# Designing a minibinder against PqqD

The target is coenzyme PQQ synthesis protein D (PqqD) from Lachnobacterium bovis.

Target sequence: MFKKHKSSFNYVDYIPSHNPKYKWDKKEKDSNELVTIYIERKNLSDKFAQRFFKKPKVTNVDLDKFGSFVWLKVDGKKTIYEIGKEIKKEYGESVEPLYERLATFIEILRKNQFVKLEKSIKN

Starting binder sequence: MEEEIEFVEEAVDLLELIVEEGEYGEPFGGGAASWKVNGAAEFLKELGKLSEEEVEDIKAIVNPSRKLSKEKARRLVEKLYRIVEELR

The two are predicted to dock like this:
């Protein structure tokens, strides 16, 4: 189970959704769909972008195979628990400890503002 | 400088999460953290606060290089928080 940084927070009942501020796409590579999230200059101050990213208009955030699978299952409807069941069905034991890894990844996405979390309303 | 410090602090928080809560380089999509962590590390190197070796070690935590012990990774996180305090 995900170890909480704040004692009152439980992630598995939350519903992640993509932040529309960040564009993304997918492309097939080696029989996997791999996601790239694009961070445009307008989402960072120009002075940071010039310093850290050598004046590109866009910074590419490339997700790996498992991260891409998770990203593509985020739809604003499924809870983190339900997404985990789909991961387990697709990958089996190879992803264990599943919910610890999933919760950590979703928290990374949330801290980057790539996803928003909403509490499940009665389901 | 406040925006830069905030960016660096956010990056250190992500790095700490990876070091403490997940196997670094192993949580799904380590790349999701690397863009911010790598940027912060390069910035701190430009300020003379990190060596090139320290920058590469930090990048290895969020990229599947996977060569650092957890103890060394924790020491880097501690140093980074001290640097953030110094910059305030």
């Amino acid at each position: 189970m995900f170890k909480k940084h704040k004692s009152s927070f439980n992630y598995v009942d939350y519903i992640p959704s993509h932040n529309p501020k960040y564009k993304w796409d997918k492309k097939e590579k080696d029989s996997n769909e791999l996601v790239t999230i694009y961070i445009e200059r307008k989402n960072l101050s120009d002075k940071f972008a010039q310093r850290f990213f050598k004046k590109p208009k866009v910074t590419n955030v490339d997700l790996d195979k498992f991260g891409s699978f998770v990203w593509l299952k985020v739809d604003g409807k499924k809870t983190i628990y339900e997404i985990g069941k789909e991961i387990k069905k697709e990958y089996g034991e190879s992803v264990e400890p599943l919910y610890e890894r999933l919760a950590t990844f979703i928290e990374i996405l949330r801290k980057n503002q790539f996803v928003k979390l909403e509490k499940s309303i009665k389901n | 400088m406040e925006e830069e410090i905030e960016f660096v602090e956010e990056a250190v928080d992500l790095l700490e999460l990876i070091v403490e809560e997940g196997e670094y380089g192993e949580p799904f999509g380590g790349g999701a953290a690397s863009w911010k962590v790598n940027g912060a590390a390069e910035f701190l190197k430009e300020l003379g606060k990190l060596s090139e070796e320290e920058v590469e070690d930090i990048k290895a935590i969020v990229n599947p290089s996977r060569k650092l012990s957890k103890e060394k990774a924790r020491r880097l996180v501690e140093k980074l928080y001290r640097i953030v305090e110094e910059l305030r």

All structures and binding outcomes here are computed predictions, not experimental results.

## 1. E21R+E23F

Q: How does the binder mutant E21R+E23F compare with the reference, the best design so far, which here is the starting binder?

A: It ranks about level, so the reference stays. In helix 1, E21 rests against target H5, whereas R21 meets target S7 and hydrogen-bonds through its backbone to target T104. Loop residue E23 has no steady partner, but F23 lies against target P97, E100 and R101. New salt bridges form too, while binder P27, F28 and A32 lose contacts, so gains and losses may cancel.

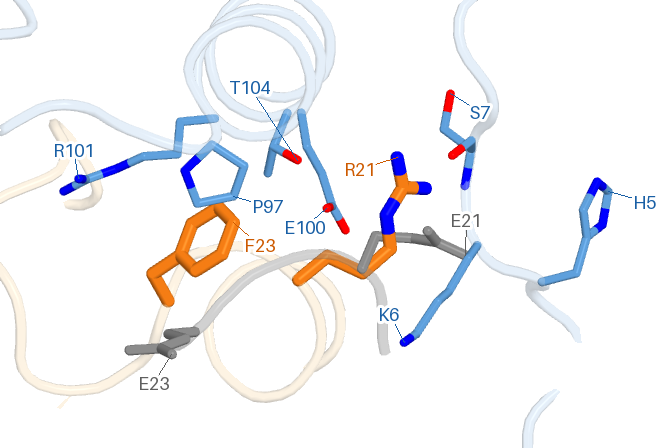
E21R+E23F near target H5, S7, P97, E100, R101 and T104, with old side chains gray, new ones orange and target residues blue. The close-ups each come from a single predicted structure, whose polar contacts are dashed; some don't hold up in repeat predictions, and the text doesn't count them.

## 2. L17D+E21V

Q: What does L17D+E21V do in helix 1?

A: It is predicted to weaken binding. Binder L17 lies against target E107, I108 and K111, while D17 has only a salt bridge to K111. Binder position 21 moves from target H5 to T104. An exposed charge pair may be poor compensation for leucine's nonpolar contact, though the valine could also contribute.

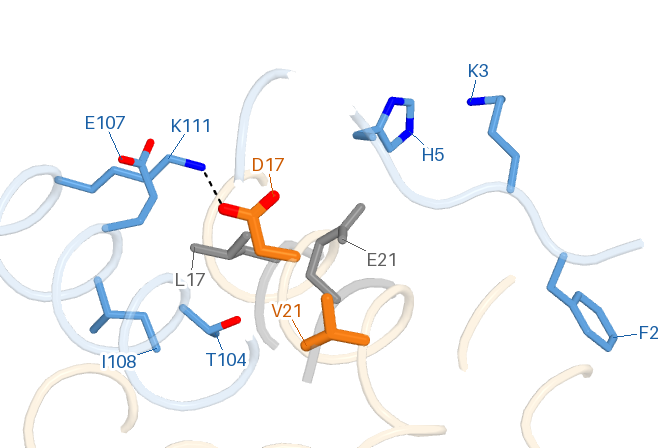
L17D+E21V with target H5, T104, E107, I108 and K111.

## 3. E3D+E4L+F28M

Q: How does E3D+E4L+F28M fare, changing the start of helix 1 and the following loop?

A: It ranks lower. Binder F28 sits in a largely hydrophobic pocket of target F66, V70, V95, R101, L102 and F105, but M28 only grazes target T104 and I108. Binder L4 adds target F52 to the F48 contact of E4, and position 3 stays marginal. Vacating the pocket is a plausible cost, as is binder P27 leaving target T104.

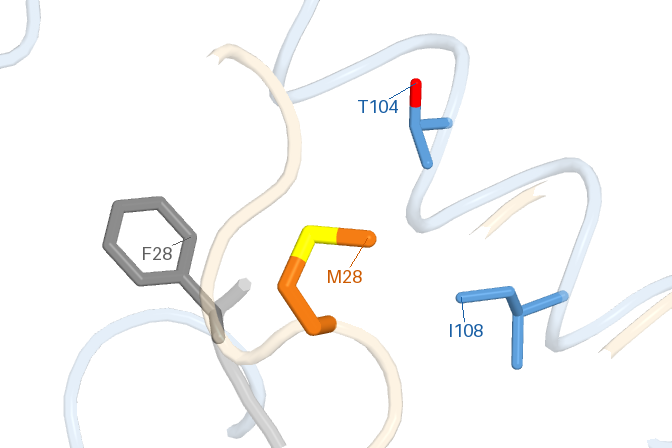
F28M with target T104 and I108, the old binder laid onto the new pose.

## 4. F7H+E21K+E46A

Q: What happens with F7H+E21K+E46A, in helices 1 and 2?

A: This is a much poorer predicted binder, with no reliable placement on the target. In the reference, binder F7 nestles against target F48 and F52, E21 meets target H5, and E46 skims target R51. The smaller, more polar histidine may suit that aromatic patch badly, but the three effects cannot be separated.

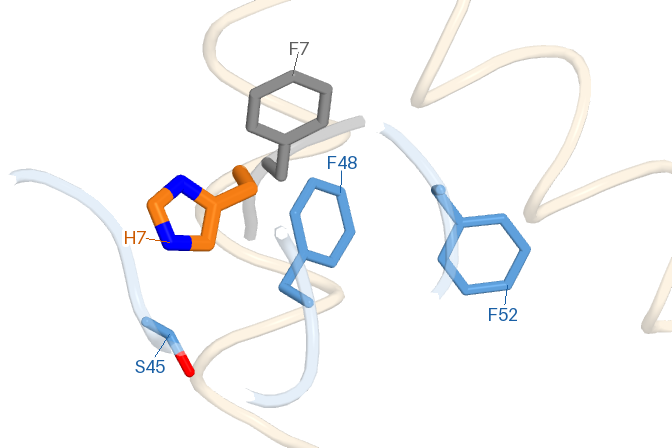
F7H with target S45, F48 and F52.

## 5. E4H+A32I

Q: Where does E4H+A32I rank?

A: Far lower, and its bound position is uncertain. Reference residue E4 leans on target F48, and A32, in the binder's loop, hydrogen-bonds through its backbone to target N112. Such a close approach may leave little room for a branched isoleucine.

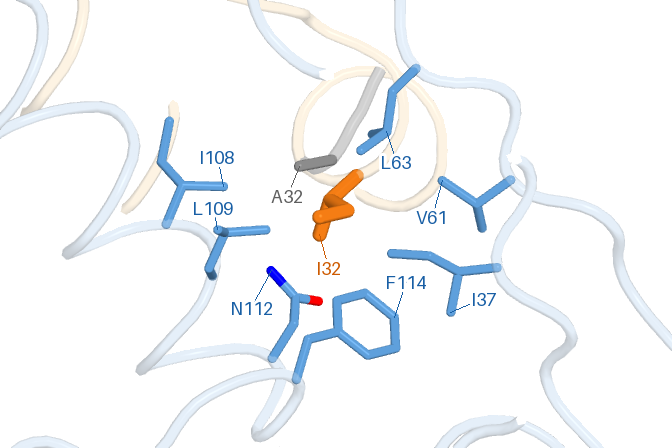
A32I with target V61, L63, I108, L109, N112 and F114.

## 6. F28M+F43M

Q: What comes of exchanging two phenylalanines for methionine in F28M+F43M?

A: The mutant is inferior by the score. Again binder M28 fails to fill the pocket, only brushing target D64 and F105. In helix 2, M43 keeps the target F52 contact of F43 and adds F48, but binder L17, P27 and W35 each lose a partner. Both F28M mutants rank lower, suggesting that a flexible chain substitutes poorly for this ring.

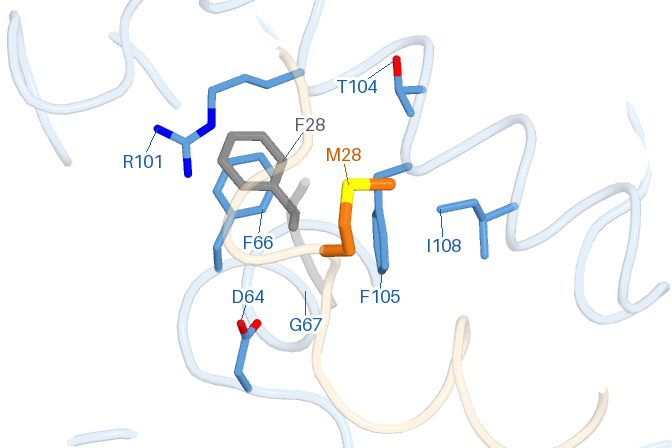
F28M with target D64, F66, R101 and F105.

## 7. E4Q+G29D

Q: How does E4Q+G29D compare with the reference?

A: It is predicted to weaken binding greatly, and no dependable complex emerges. Binder E4, beside target F48, loses its charge but keeps roughly its size. Loop residue G29 lies just within reach of target D64, G67 and F105. Aspartate there could repel D64 or restrict a backbone that needs glycine's freedom.

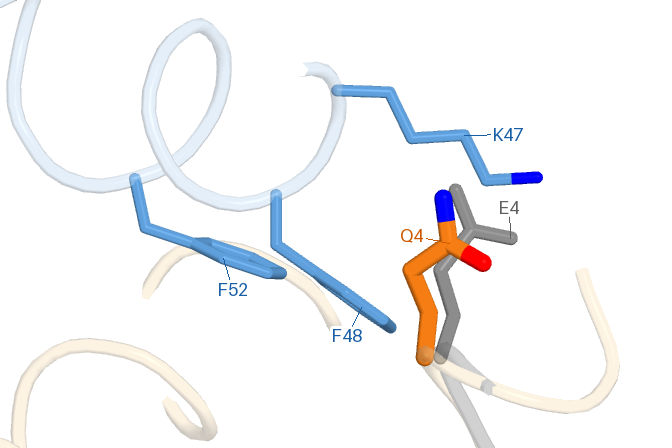
E4Q with target K47, F48 and F52, the mutant laid onto the earlier design's pose.

## 8. E21I+F28L

Q: What is the effect of two aliphatic replacements, E21I+F28L?

A: The mutant ranks far lower and cannot be placed with confidence. It removes binder E21 from beside target H5 and the F28 ring from the pocket around target F66 and F105. Leucine is hydrophobic too, so shape may matter here, although isoleucine's share is unknown.

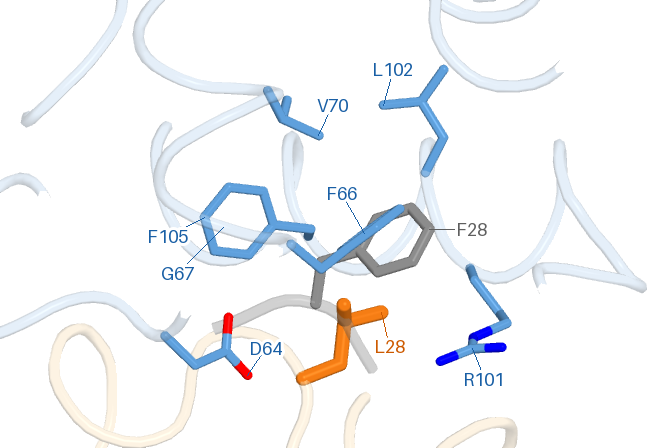
F28L with target F66, V70, R101, L102 and F105.

## 9. F28H+K36S

Q: How does F28H+K36S, in the loop and helix 2, perform?

A: It is far inferior by the score, with an unresolved binding mode. Binder K36 has only glancing contact with target K111 and N112, so suspicion falls more on the loss of F28. Histidine keeps a ring, but a polar one that probably suits the greasy pocket less well.

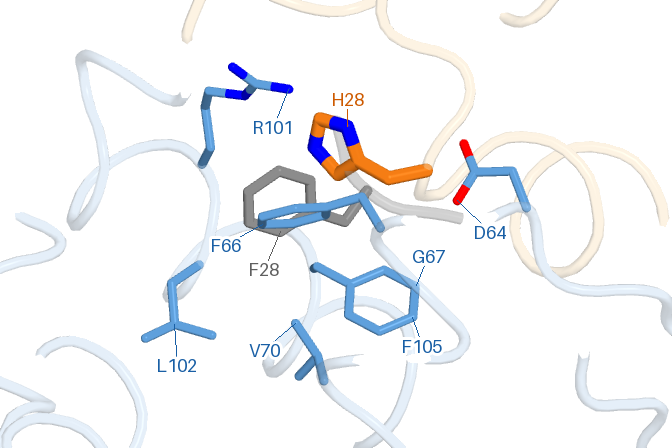
F28H with target F66, V70, R101, L102 and F105.

## 10. E4V+W35Y+G39V

Q: What does E4V+W35Y+G39V do to the prediction?

A: It gives a poorer predicted binder. In helix 2, W35 fits among target I39, F53, V61, N112 and F114 and hydrogen-bonds to N112. The smaller Y35 reaches only target I39 and L44, without that bond. Binder V39 gains a hold on target F52 and F53, and V4 retains target F48. Losing tryptophan's broad fit is the likeliest cost, and binder E3 also ends up near the like-charged target D46.

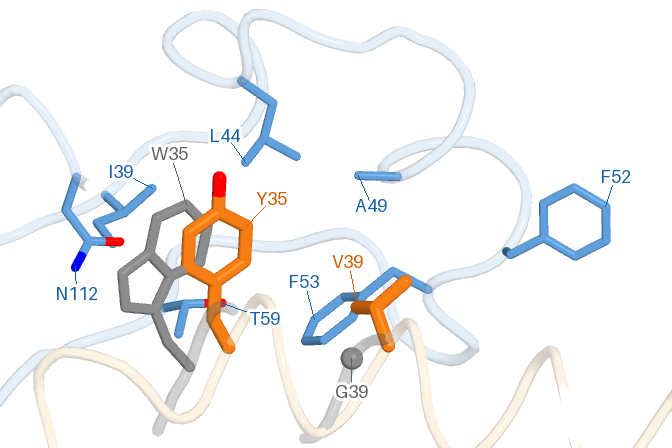
W35Y+G39V with target I39, L44, F52, F53 and N112.

## 11. E4Y+G30Y+A32L

Q: What follows from the larger side chains of E4Y+G30Y+A32L?

A: The ranking falls far below the reference, and the docking is unreliable. Besides changing binder E4 next to target F48, this mutant enlarges G30, which skirts target D64, and A32, whose backbone bonds to target N112. Crowding of the loop would also fit mutant 5, though both mutants change position 4 as well.

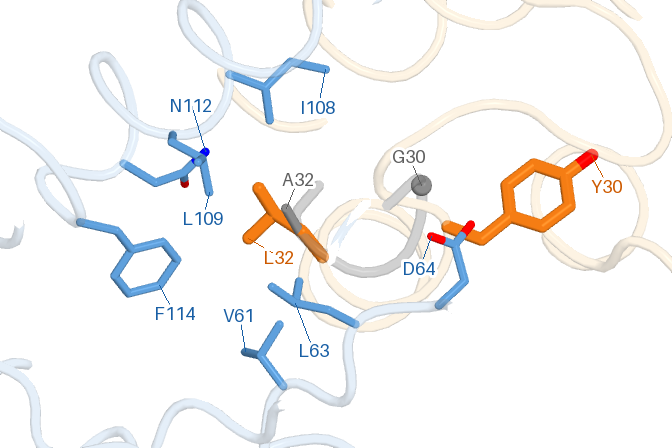
G30Y+A32L with target V61, L63, D64, I108 and N112.

## 12. E3M+K36Q

Q: How does the binder respond to E3M+K36Q, one replacement in each of the first two helices?

A: Predicted binding weakens. Both positions are peripheral in the reference and gain contacts: M3 rests on target K47, and Q36 hydrogen-bonds to target N112. However, binder L17 loses target I108, P27 loses target T104, and W35 loses target F114. Gains at the rim may not offset a looser center.

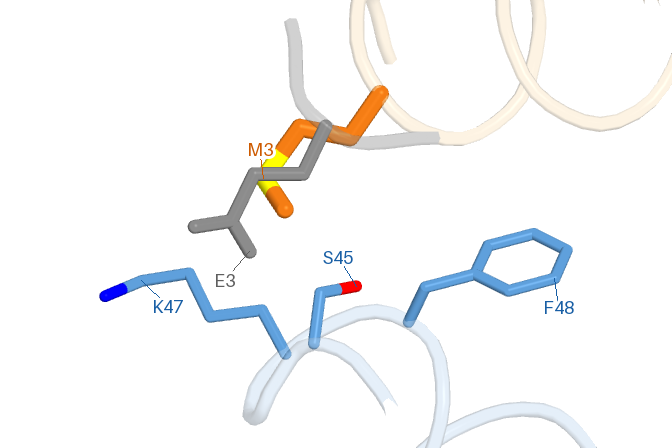
E3M with target S45, K47 and F48.

## 13. E4L+L17V+I18W

Q: How does helix 1 take E4L+L17V+I18W?

A: The mutant is a far poorer predicted binder, lacking a trustworthy pose. In the reference, binder L17 and I18 both touch target I108, and E4 touches target F48. Shortening one of the neighbors while greatly enlarging the other could spoil the fit against the target helix.

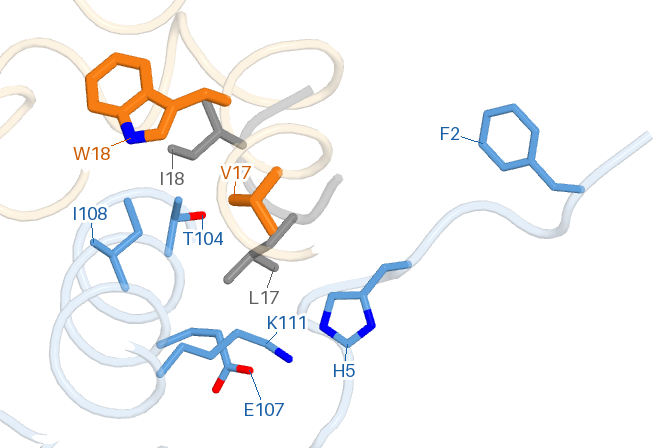
L17V+I18W with target T104, E107, I108 and K111.

## 14. G31M+W35M+G39W

Q: What is the result of G31M+W35M+G39W?

A: It ranks far lower, and the model cannot settle on a complex. The mutant gives up binder W35's ring and its hydrogen bond to target N112. It also adds bulk at binder G31, near target V61 and D62, and at binder G39, near target F52. Either the lost anchor or crowding could be responsible.

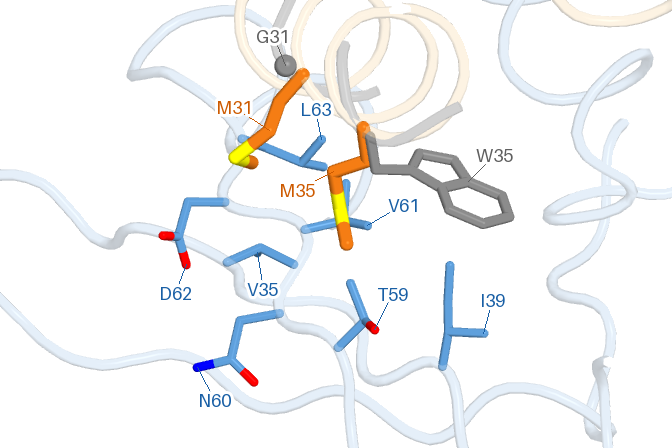
G31M+W35M with target I39, T59, V61 and D62, the mutant laid onto the earlier design's pose.

## 15. E21R+E23F+G39P

Q: What happens when the replacements of mutant 1 are joined by a third, in E21R+E23F+G39P?

A: This mutant is superior by the score and becomes the reference. Binder R21 hydrogen-bonds to target T104 and the backbone of target K6, while F23 covers target P97, E100, R101 and T104. Binder P39 sits against target F52, which glycine hardly reaches. Elsewhere, binder D13 gains a salt bridge to target K111 and G31 a backbone hydrogen bond with target D62, though L17 and P27 each lose a contact.

Since mutant 1 ranks level with the start, G39P makes the difference in this background. Proline may supply a compact nonpolar surface and adjust the shape of helix 2.

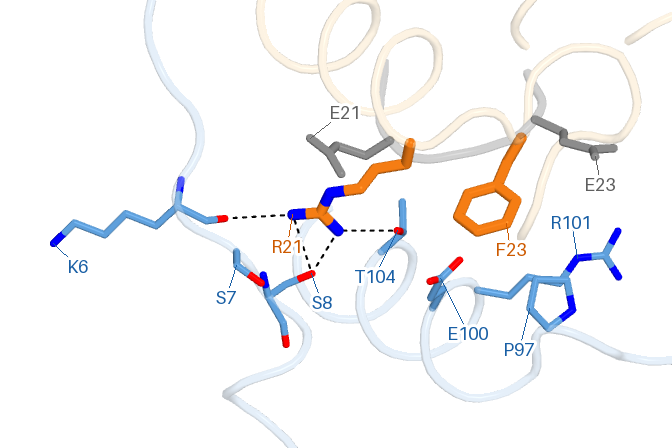
E21R+E23F with target K6, P97, E100, R101 and T104.

## 16. F28P+N38D

Q: How does F28P+N38D compare with the new reference?

A: It is predicted to strengthen binding, and both replacements are carried forward. In the design from mutant 15, binder F28 contacts only F66 and F105 of its original target pocket. P28 instead lies against target T104, F105 and I108. Unlike methionine, leucine or histidine, proline restrains the backbone and may hold the loop in a useful shape, although those others were tried in a different background. Position 38 in helix 2 has no steady target contact before or after, but an indirect contribution from D38 remains possible.

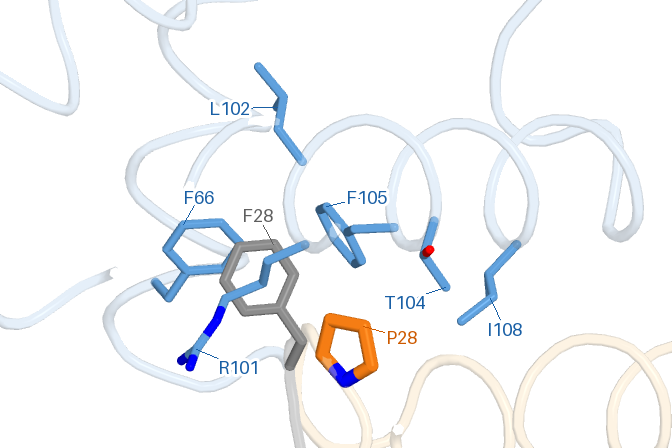
F28P with target F66, T104, F105 and I108.

## 17. F7I+L17E+W35K

Q: Where does F7I+L17E+W35K stand?

A: It is far inferior by the score, and its placement is doubtful. Binder F7 loses the ring that meets target F48 and F53. Charges replace both L17, which lies along target H5, E107 and K111, and W35. Lysine seems especially ill suited to W35's mostly nonpolar site, but all three anchors change together.

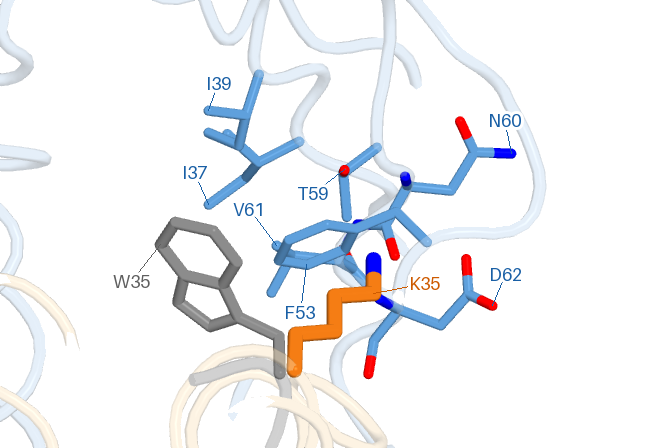
W35K with target I39, F53, V61 and D62, the mutant laid onto the earlier design's pose.

## 18. E16Q+E78N+Y81W

Q: What does E16Q+E78N+Y81W do in helices 1 and 4?

A: Predicted binding is essentially unchanged, and the reference stays. Binder Q16 keeps E16's contact with target F2 and its hydrogen bond to the target K3 backbone, but loses the bond to target H5 and the packing against K3. Binder positions 78 and 81 only brush the target's N-terminus in either form. This edge appears fairly tolerant.

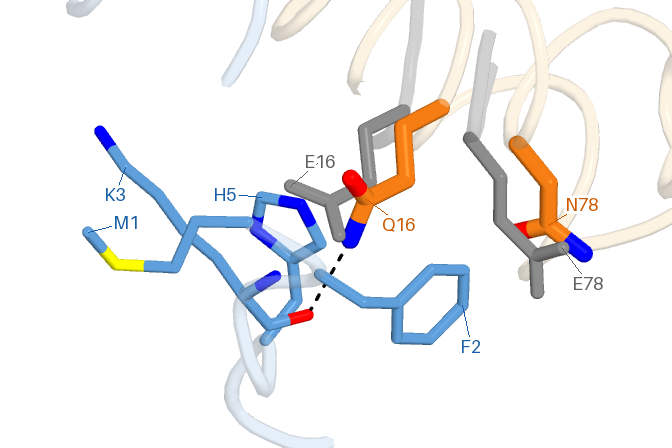
E16Q+E78N with target M1, F2, K3 and H5.

## 19. F7N+L17W

Q: How does F7N+L17W fare in helix 1?

A: It ranks far lower. The small, polar N7 keeps target F48 but loses F53. Binder W17 leaves target H5, E107 and K111 for A103 and T104, hydrogen-bonding to the latter. Despite new contacts from binder A33, W35 and K36, binder D13 and L14 lose packing against target K111, and I18 loses target I108. The large ring may displace the helix while asparagine weakens its aromatic anchor.

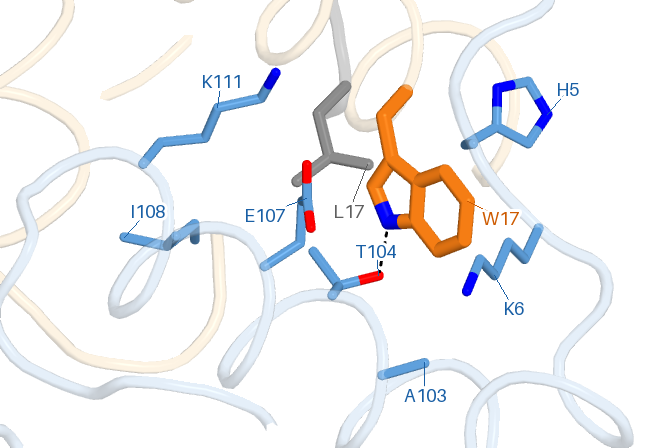
L17W with target H5, A103, T104, E107, I108 and K111.

## The final design

The best design is mutant 16, carrying E21R+E23F+F28P+N38D+G39P. It ranks far higher than the start, and its interface is predicted with confidence.

Final binder sequence: MEEEIEFVEEAVDLLELIVERGFYGEPPGGGAASWKVDPAAEFLKELGKLSEEEVEDIKAIVNPSRKLSKEKARRLVEKLYRIVEELR

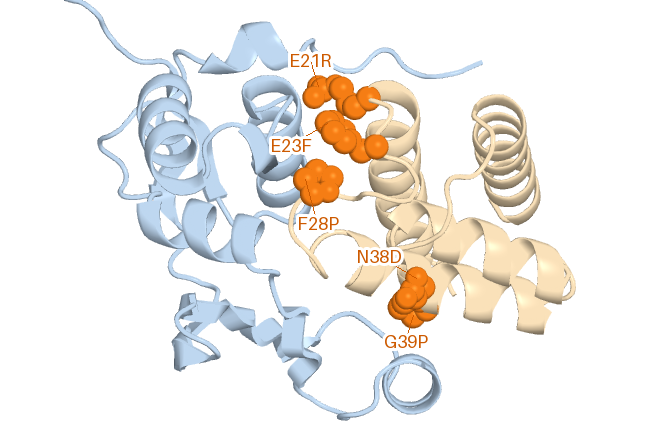
The final complex, with the target pale blue, the binder pale orange and side chains that differ from the start as orange spheres.

## What this target wants from a binder

The predictions favor nonpolar cover for the target's aromatic patch of F48, F52 and F53, supplied by binder F7, F43 and the compact P39. Next to it they favor binder W35, which fills the site around target I39, V61 and F114 while hydrogen-bonding to N112.

Along the target helix bearing I108 and K111, the favored binder side chains are medium-sized and aliphatic: L14, L17 and I18. Binder R21 and F23, accompanied by P39, extend the interface over target T104 and R101. Position 28 does well as phenylalanine in the starting design and as proline, alongside D38, in the final one. Small residues at binder positions 29 to 32 let the backbone hydrogen-bond with target D62, D64 and N112. At the rim, binder D13 and E46 pair with target K111 and R51.

The predictions disfavor bulk or charge in that glycine-rich stretch, polar replacements at binder position 7, charge or size changes at 17, and any tested substitute for W35. Every mutant that replaces binder E4 also ranks lower. Because replacements are always tested in groups, these single-position lessons remain inferences.